Biochemist: The target is the archaeal UPF0201 protein GKC02_04435, or possibly one domain of it: MPQVTVRVSCFPTEDPEKVKQAILNIFPGSAFEKGETGYFAKTTSLERFKEVLRDLRILDTARTRLLKGREGNRTAFALNKQVAYVGKVSFVEERLALGSIDVVIDDVELGAVIDDIAPKTVDGEIP

The starting design is an 87-residue minibinder: SLEMNSIVKAKKLKNGKYLVYIDVEIYDEDKKNDYSFGEGPNGKEISKEELKELLKDLKKEFGEPEFEEDEDEDGEELKELFKKIIQ

Backbone model:
């Protein structure tokens, strides 16, 4: 089973429940732990994340980002908090003023996990 | 697509720092829904240098921030500082 770890900052100016909801919109069923400046969340389900990527038709982008962040059996990437709050996904590579949702996926069969999340497409469709 | 803008309110403190409140308004054109993200009850105390960096980052991410006026005399000074920073 993939091990998904999510890390998000929660600035004093932000509503903590909205920050948590942004994560739950993409990774429902996540278990939260409070950190010093935000939250840690863990889950083993990628089902909603996969659905959102397909609904937005951004599988090629997602695949590129999952492969770019790969280091062995682990991949790391970041998501926009505001976009996640409205139930969408946008990948981030630069520093953001209010931080990002930082995601790590660990699996001994990470190649198969990446193929399941974001299969290679032909003309924008899954073969 | 999503349209976003930031809204900033700041108060200058006696110690030379600033108490800053930030909200981000989000409009989802596809669903025609409005959202507000960051409506926490607390401000963040930051230095003048941190305020400058914050305003530049907000401008880059969300476009020119909207400024909520403070009713005291420091409001005009803050408004001029914000204009200088984001120009």
């Amino acid at each position: 089973m993939p091990q998904v770890t999510v890390r998000v900052s929660c600035f004093p100016t932000e509503d903590p429940e909205k920050v948590k909801q942004a994560i739950l919109n993409i990774f429902p069923g996540s278990a939260f732990e409070k950190g010093e400046t935000g939250y840690f969340a863990k889950t083993t389900s990628l089902e909603r994340f996969k659905e959102v990527l397909r609904d937005l038709r951004i599988l090629d982008t997602a695949r590129t980002r999952l492969l770019k962040g790969r280091e062995g059996n682990r991949t790391a990437f970041a998501l926009n908090k505001q976009v996640a709050y409205v139930g969408k996904v946008s990948f981030v590579e630069e520093r953001l003023a209010l931080g990002s949702i930082d995601v790590v996926i660990d699996d001994v069969e990470l190649g198969a996990v990446i193929d399941d999340i974001a299969p290679k497409t032909v003309d924008g469709e899954i073969p | 697509s999503l349209e976003m803008n930031s809204i900033v309110k700041a108060k200058k403190l006696k110690n030379g720092k600033y108490l800053v409140y930030i909200d981000v308004e989000i409009y989802d054109e596809d669903k025609k829904n409005d959202y507000s993200f960051g409506e926490g009850p607390n401000g963040k105390e930051i230095s003048k240098e941190e305020l400058k960096e914050l305003l530049k980052d907000l401008k880059k991410e969300f476009g020119e921030p909207e400024f909520e006026e403070d009713e005291d005399e420091d409001g005009e000074e803050l408004k001029e500082l914000f204009k200088k920073i984001i120009q």

Where does it sit?

Structural biologist: Against the target's helical residues around K18 and from K81 to V86, and its loops at P12 to D15, K88 and E94 to L98. None of these binders has been made or assayed; structures and binding effects alike are predictions. Each round is compared with the reference, the best design so far.

Biochemist: First comes F37A+E61M. The binder's loop residue F37 rests on the target's K18, V19, K81, Q82 and Y85. Its helical E61 touches target L96 and A97, hydrogen-bonding to the A97 backbone. Is this likely to harm binding?

Structural biologist: Yes, likely severely. A37 only grazes target T13, and M61 keeps just L96. Losing the ring and losing the hydrogen bond could both contribute.

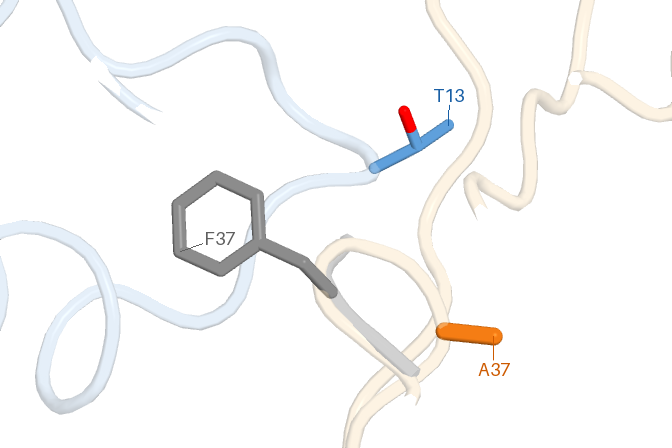
F37A near target T13, with the old binder overlaid on the new pose, the old side chain gray, the new orange and target residues blue. These views use one predicted model apiece and draw its polar contacts as dashes; the description keeps to bonds found in a majority of the models.

Biochemist: The binder's loop residue G38 brushes target T13, E14 and D15. What happens to binding with G38L?

Structural biologist: It likely falls sharply, although L38 meets E14 and forms a backbone hydrogen bond with D15. Perhaps the loop needs glycine's flexibility, or leucine suits this acidic stretch poorly.

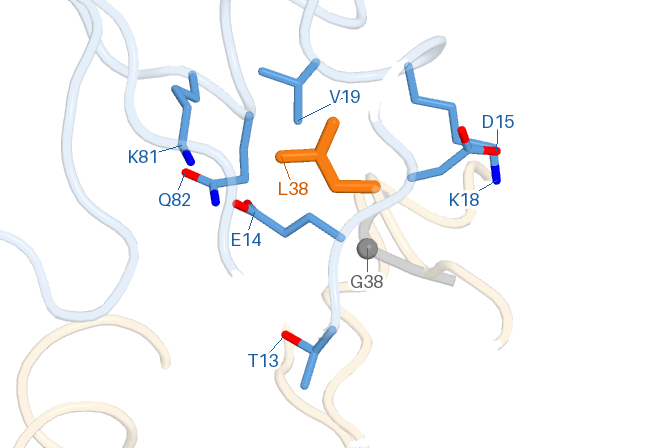
G38L beside target T13, E14 and D15.

Biochemist: F37I replaces the ring lying between target K18 and Y85. Should we expect a gain in binding?

Structural biologist: No, a loss is predicted. I37 keeps K18, K81 and Y85 and adds a backbone hydrogen bond to D15, but loses V19 and Q82. A branched hydrophobic side chain apparently fills this space less well than a broad ring.

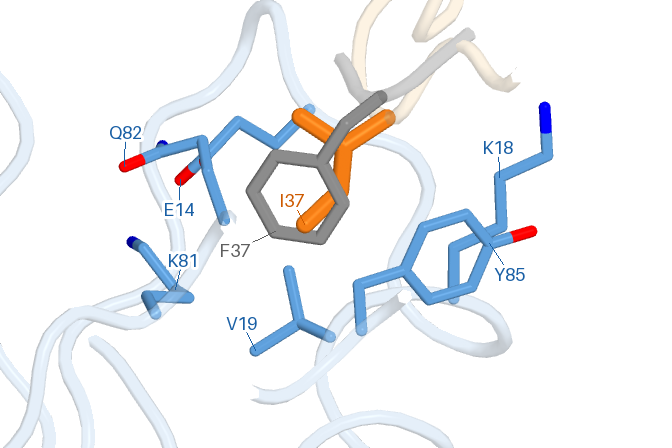
F37I among target K18, V19, K81, Q82 and Y85.

Biochemist: In the binder's second strand, I26 lies against target Q82 and V86, while helical F62 skims Q82. Does I26Y+F62I retain less affinity than the reference?

Structural biologist: Yes, far less is predicted. Y26 adds a hydrogen bond to the Q82 backbone, but I62 has no steady contact, and binder M4 and Y35 lose packing against that target helix. Tyrosine may crowd its neighbors, though either change could be responsible.

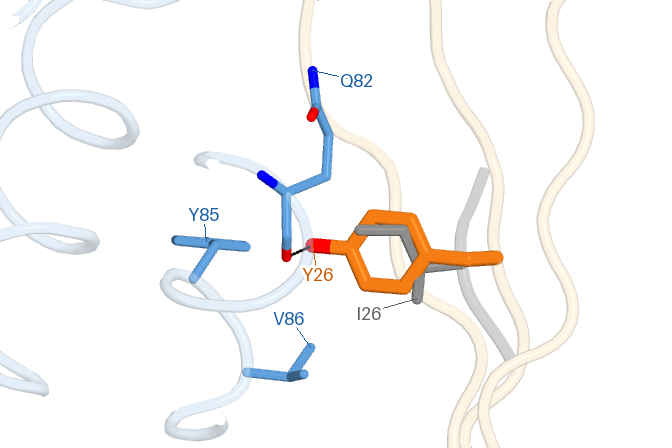
I26Y beside target Q82, Y85 and V86.

Biochemist: V24I+F37W alters the same strand, where V24 touches target Q82, and the ring between target K18 and Y85. Is it likely to hurt?

Structural biologist: No, it likely helps, and it becomes the reference. W37 keeps all of phenylalanine's partners, adds A22 and E14, and hydrogen-bonds to E14. I24 reaches target L98, which binder I22 releases. Tryptophan's larger ring and hydrogen-bond donor offer a plausible explanation, but neither change appears alone.

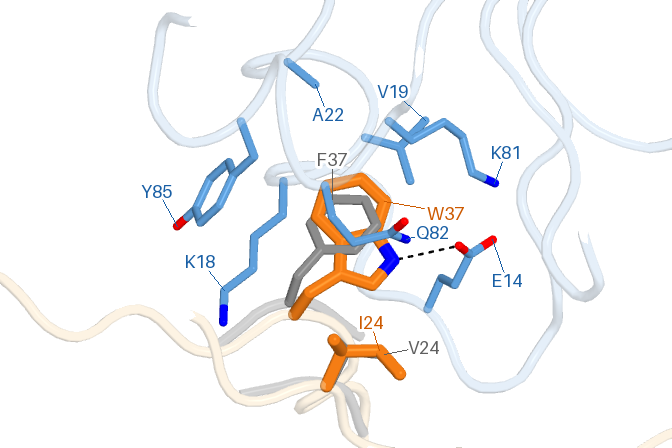
V24I+F37W with target E14, K18, V19, A22, K81, Q82 and Y85.

Biochemist: Binder I24 now touches target Q82 and L98, and loop residue G43 grazes P12 and T13. How does binding respond to I24R+G43L?

Structural biologist: It likely drops steeply. R24 keeps both partners and hydrogen-bonds to Q82, L43 only brushes P12, and binder K60 loses its salt bridge with target E94. A partly buried charge or the loss of a loop glycine could be costly.

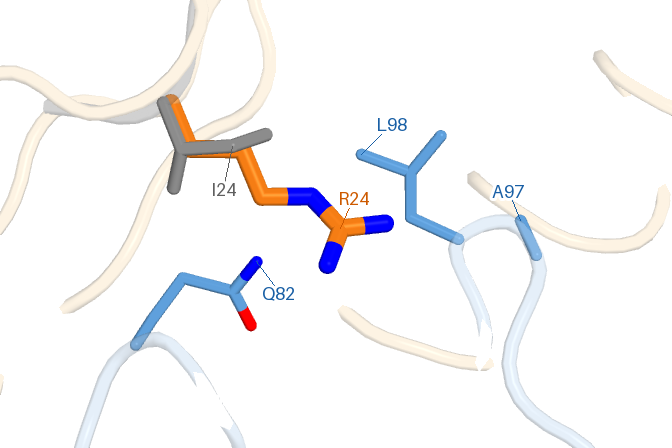
I24R near target Q82, A97 and L98.

Biochemist: On the binder, strand residue Y21 barely reaches target T13, and loop residue N42 lightly touches P12 and T13. Is Y21L+N42P a gain-of-binding variant?

Structural biologist: No, it is predicted to lose binding. L21 still grazes T13, and P42 has no steady contact. Such light contacts explain little; proline may constrain the loop, or leucine may support the fold less well.

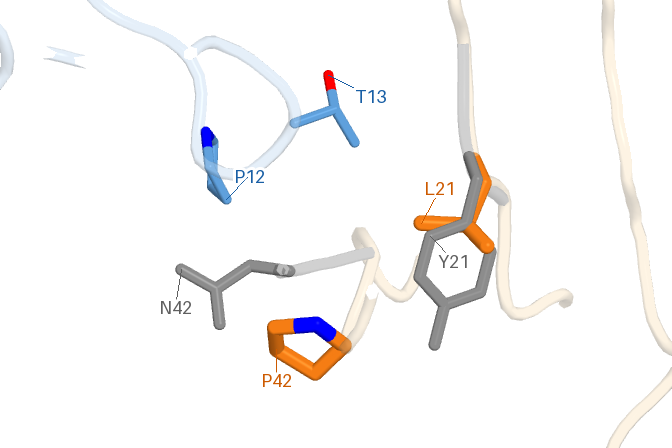
Y21L+N42P near target P12 and T13.

Biochemist: L58, in the binder's helix, just brushes target A97. Does L58Y hold less affinity than the reference?

Structural biologist: Yes, less in the prediction. Y58 still only brushes A97, while binder E61 stops packing against it. The extra bulk may disturb how the helix sits.

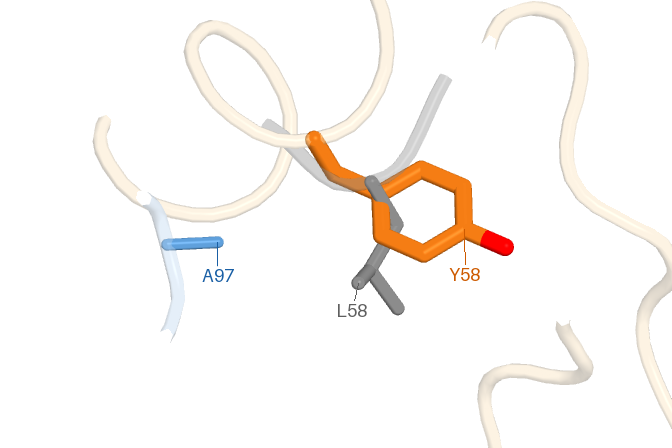
L58Y near target A97.

Biochemist: K44, in the binder's fourth strand, lies against target F11 and P12. Is K44L likely to be harmful?

Structural biologist: No, likely beneficial, so it joins V24I and F37W in the reference. L44 keeps only P12, and binder I24 loses target L98, so added contacts don't explain it. Proline's nonpolar ring may simply favor an uncharged, hydrophobic neighbor.

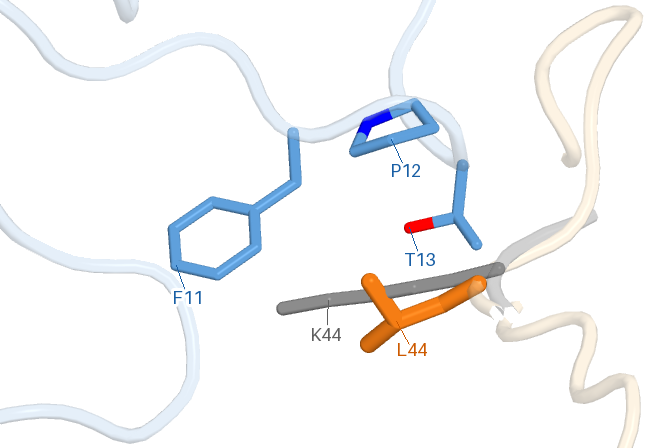
K44L beside target F11, P12 and T13.

Biochemist: Binder E61 packs along target L96 and A97 and bonds to the A97 backbone. What does E61A do to binding?

Structural biologist: It likely lowers it. A61 barely reaches A97, and new packing elsewhere, binder I24 on target L98 and binder F62 on target Q82, doesn't compensate. Glutamate probably supplies both reach and a hydrogen-bond acceptor; methionine also lacks that bond in the first round.

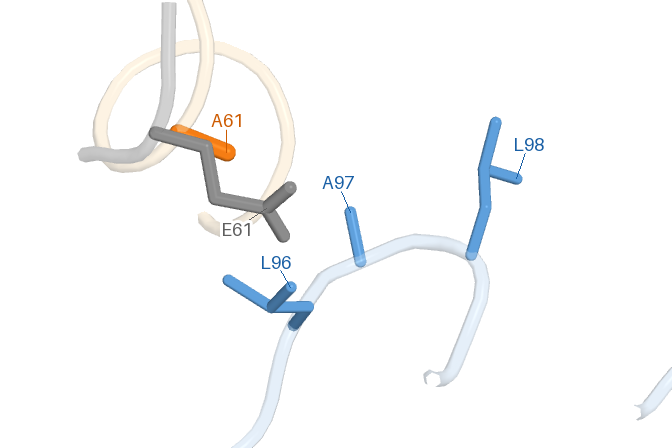
E61A near target L96, A97 and L98.

Biochemist: E53, in the same helix, has no steady target contact. Should E53Q count as a gain?

Structural biologist: No, predicted binding is about the same. Q53 also stays clear of the target, so this charge seems to matter little.

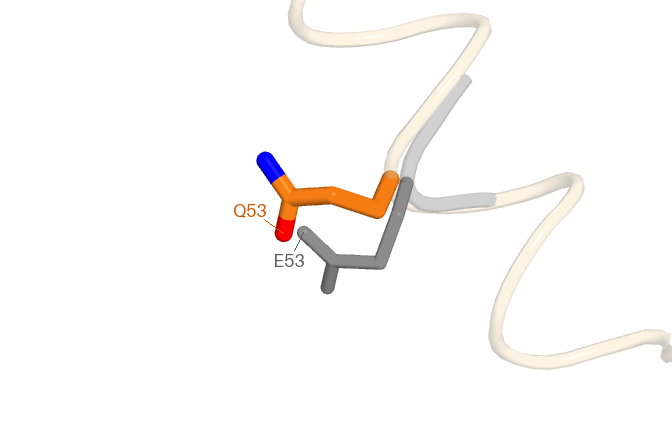
E53Q, with no target residue close enough to draw.

Biochemist: Binder W37 spans the target from E14 to Y85, and in the current reference L58 rests on target A97. Does W37T+L58M retain less affinity?

Structural biologist: Yes, it is expected to. T37 only skims D15, K18 and Q82, and M58 barely meets A97. Losing the ring fits the earlier results at 37, though L58M may contribute.

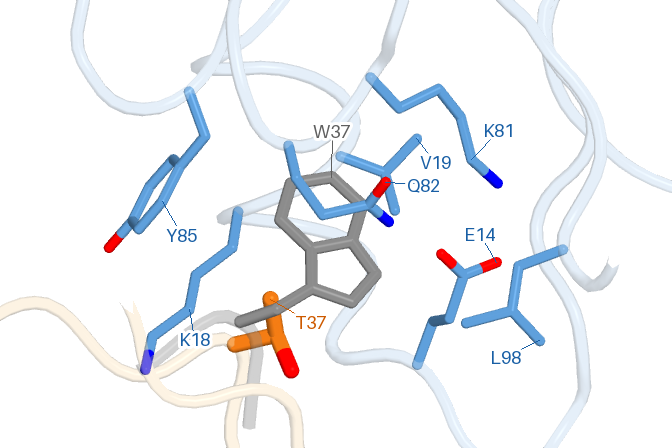
W37T among target E14, K18, V19, K81, Q82 and Y85.

Biochemist: The binder's N42 currently packs against target P12. Is N42K likely to do harm?

Structural biologist: No, it is likely neutral. K42 trades that packing for a backbone hydrogen bond with P12, which needs no particular side chain but is one that proline could not donate.

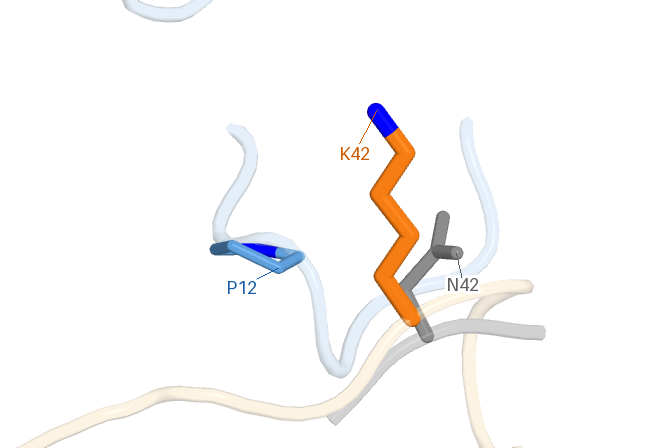
N42K beside target P12.

Biochemist: Binder I24 now leans on target Q82 alone. Where does binding go with I24L?

Structural biologist: It likely stays put. L24 keeps Q82, presumably because the two side chains are alike in size and hydrophobicity. Binder L58 loses target A97, and binder E39 approaches the like-charged target D15, with no clear net cost.

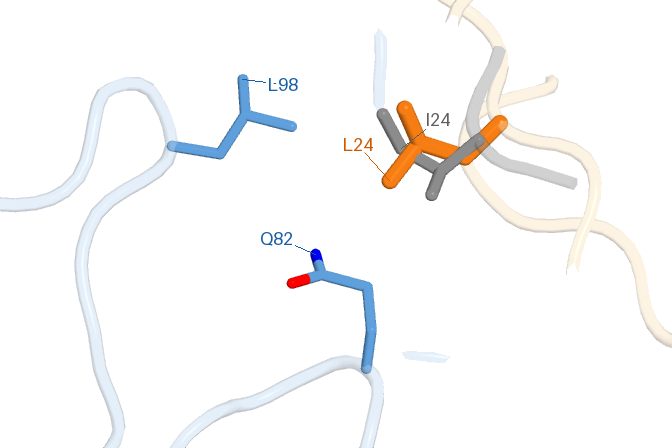
I24L near target Q82 and L98.

Biochemist: N42K+E53Q combines the binder position against target P12 with the one lacking steady contact. Does the pair gain binding?

Structural biologist: No, the prediction is neutral. K42 both packs against P12 and bonds to its backbone, and Q53 grazes target R95. These additions seem too peripheral to matter.

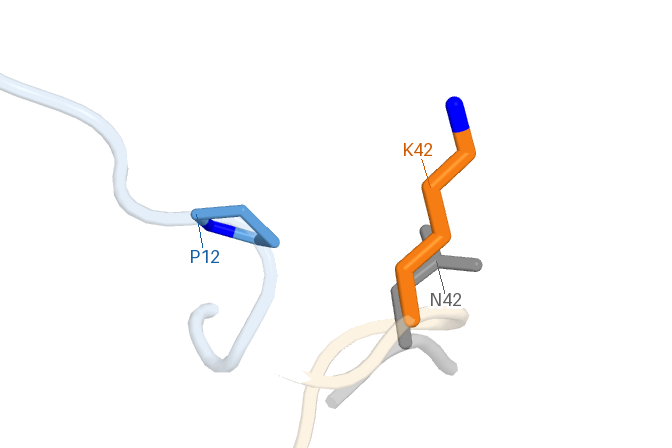
N42K, from the paired variant, beside target P12.

Biochemist: K31, in a binder loop, has no steady target contact. Does K31R keep less affinity than the reference?

Structural biologist: No, about the same is predicted. R31 hydrogen-bonds to the target's V86 backbone but comes near K88, so charge repulsion may offset the bond.

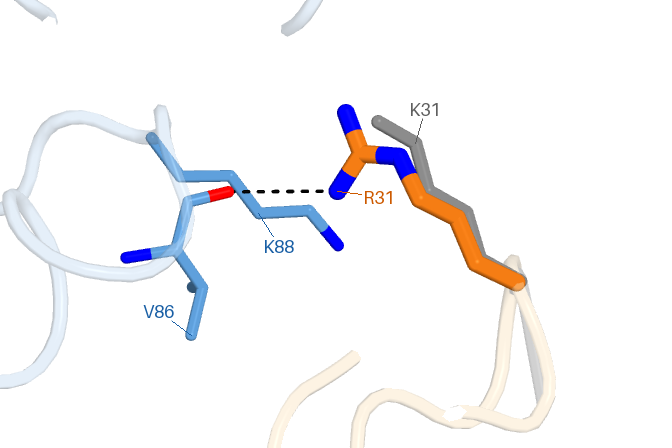
K31R near target V86 and K88.

Biochemist: Which design comes out best?

Structural biologist: V24I+F37W+K44L, which is predicted to bind better than the start, with a confidently modelled interface: SLEMNSIVKAKKLKNGKYLVYIDIEIYDEDKKNDYSWGEGPNGLEISKEELKELLKDLKKEFGEPEFEEDEDEDGEELKELFKKIIQ

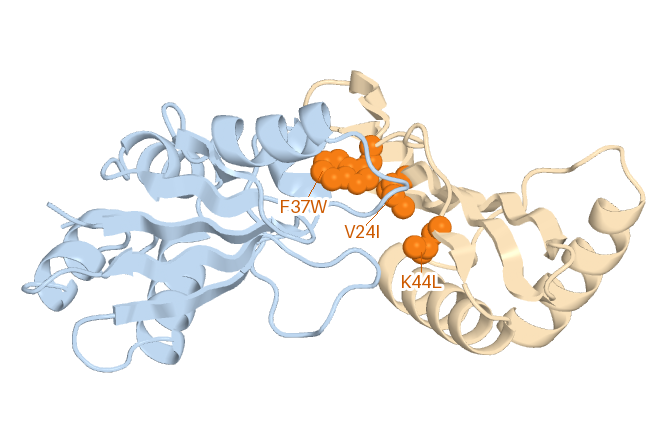
The final complex, with the target pale blue, the binder pale orange and the changed side chains as orange spheres.

Biochemist: So what does this target want from a binder?

Structural biologist: The predictions favor a large aromatic at binder position 37, between target K18 and Y85, with tryptophan also reaching E14. They favor isoleucine or leucine at 24 against target Q82, leucine at 44 against P12, and glutamate at 61 for the A97 backbone.

The best design also keeps binder L2, M4, I26 and Y35 along the target's Q82 to V86. Its salt bridges pair binder D28 and D30 with target K88, D57 with R95, and K60 with E94, though no round changes those residues.

The predictions disfavor smaller side chains at 37, leucine at 38, tyrosine at 58 and alanine at 61. Tyrosine at 26, arginine at 24, proline at 42 and leucine at 43 are suspect, but appear only in pairs. Positions 31, 42 and 53 tolerate the polar swaps tried, and an extra hydrogen bond is no guarantee of better predicted binding.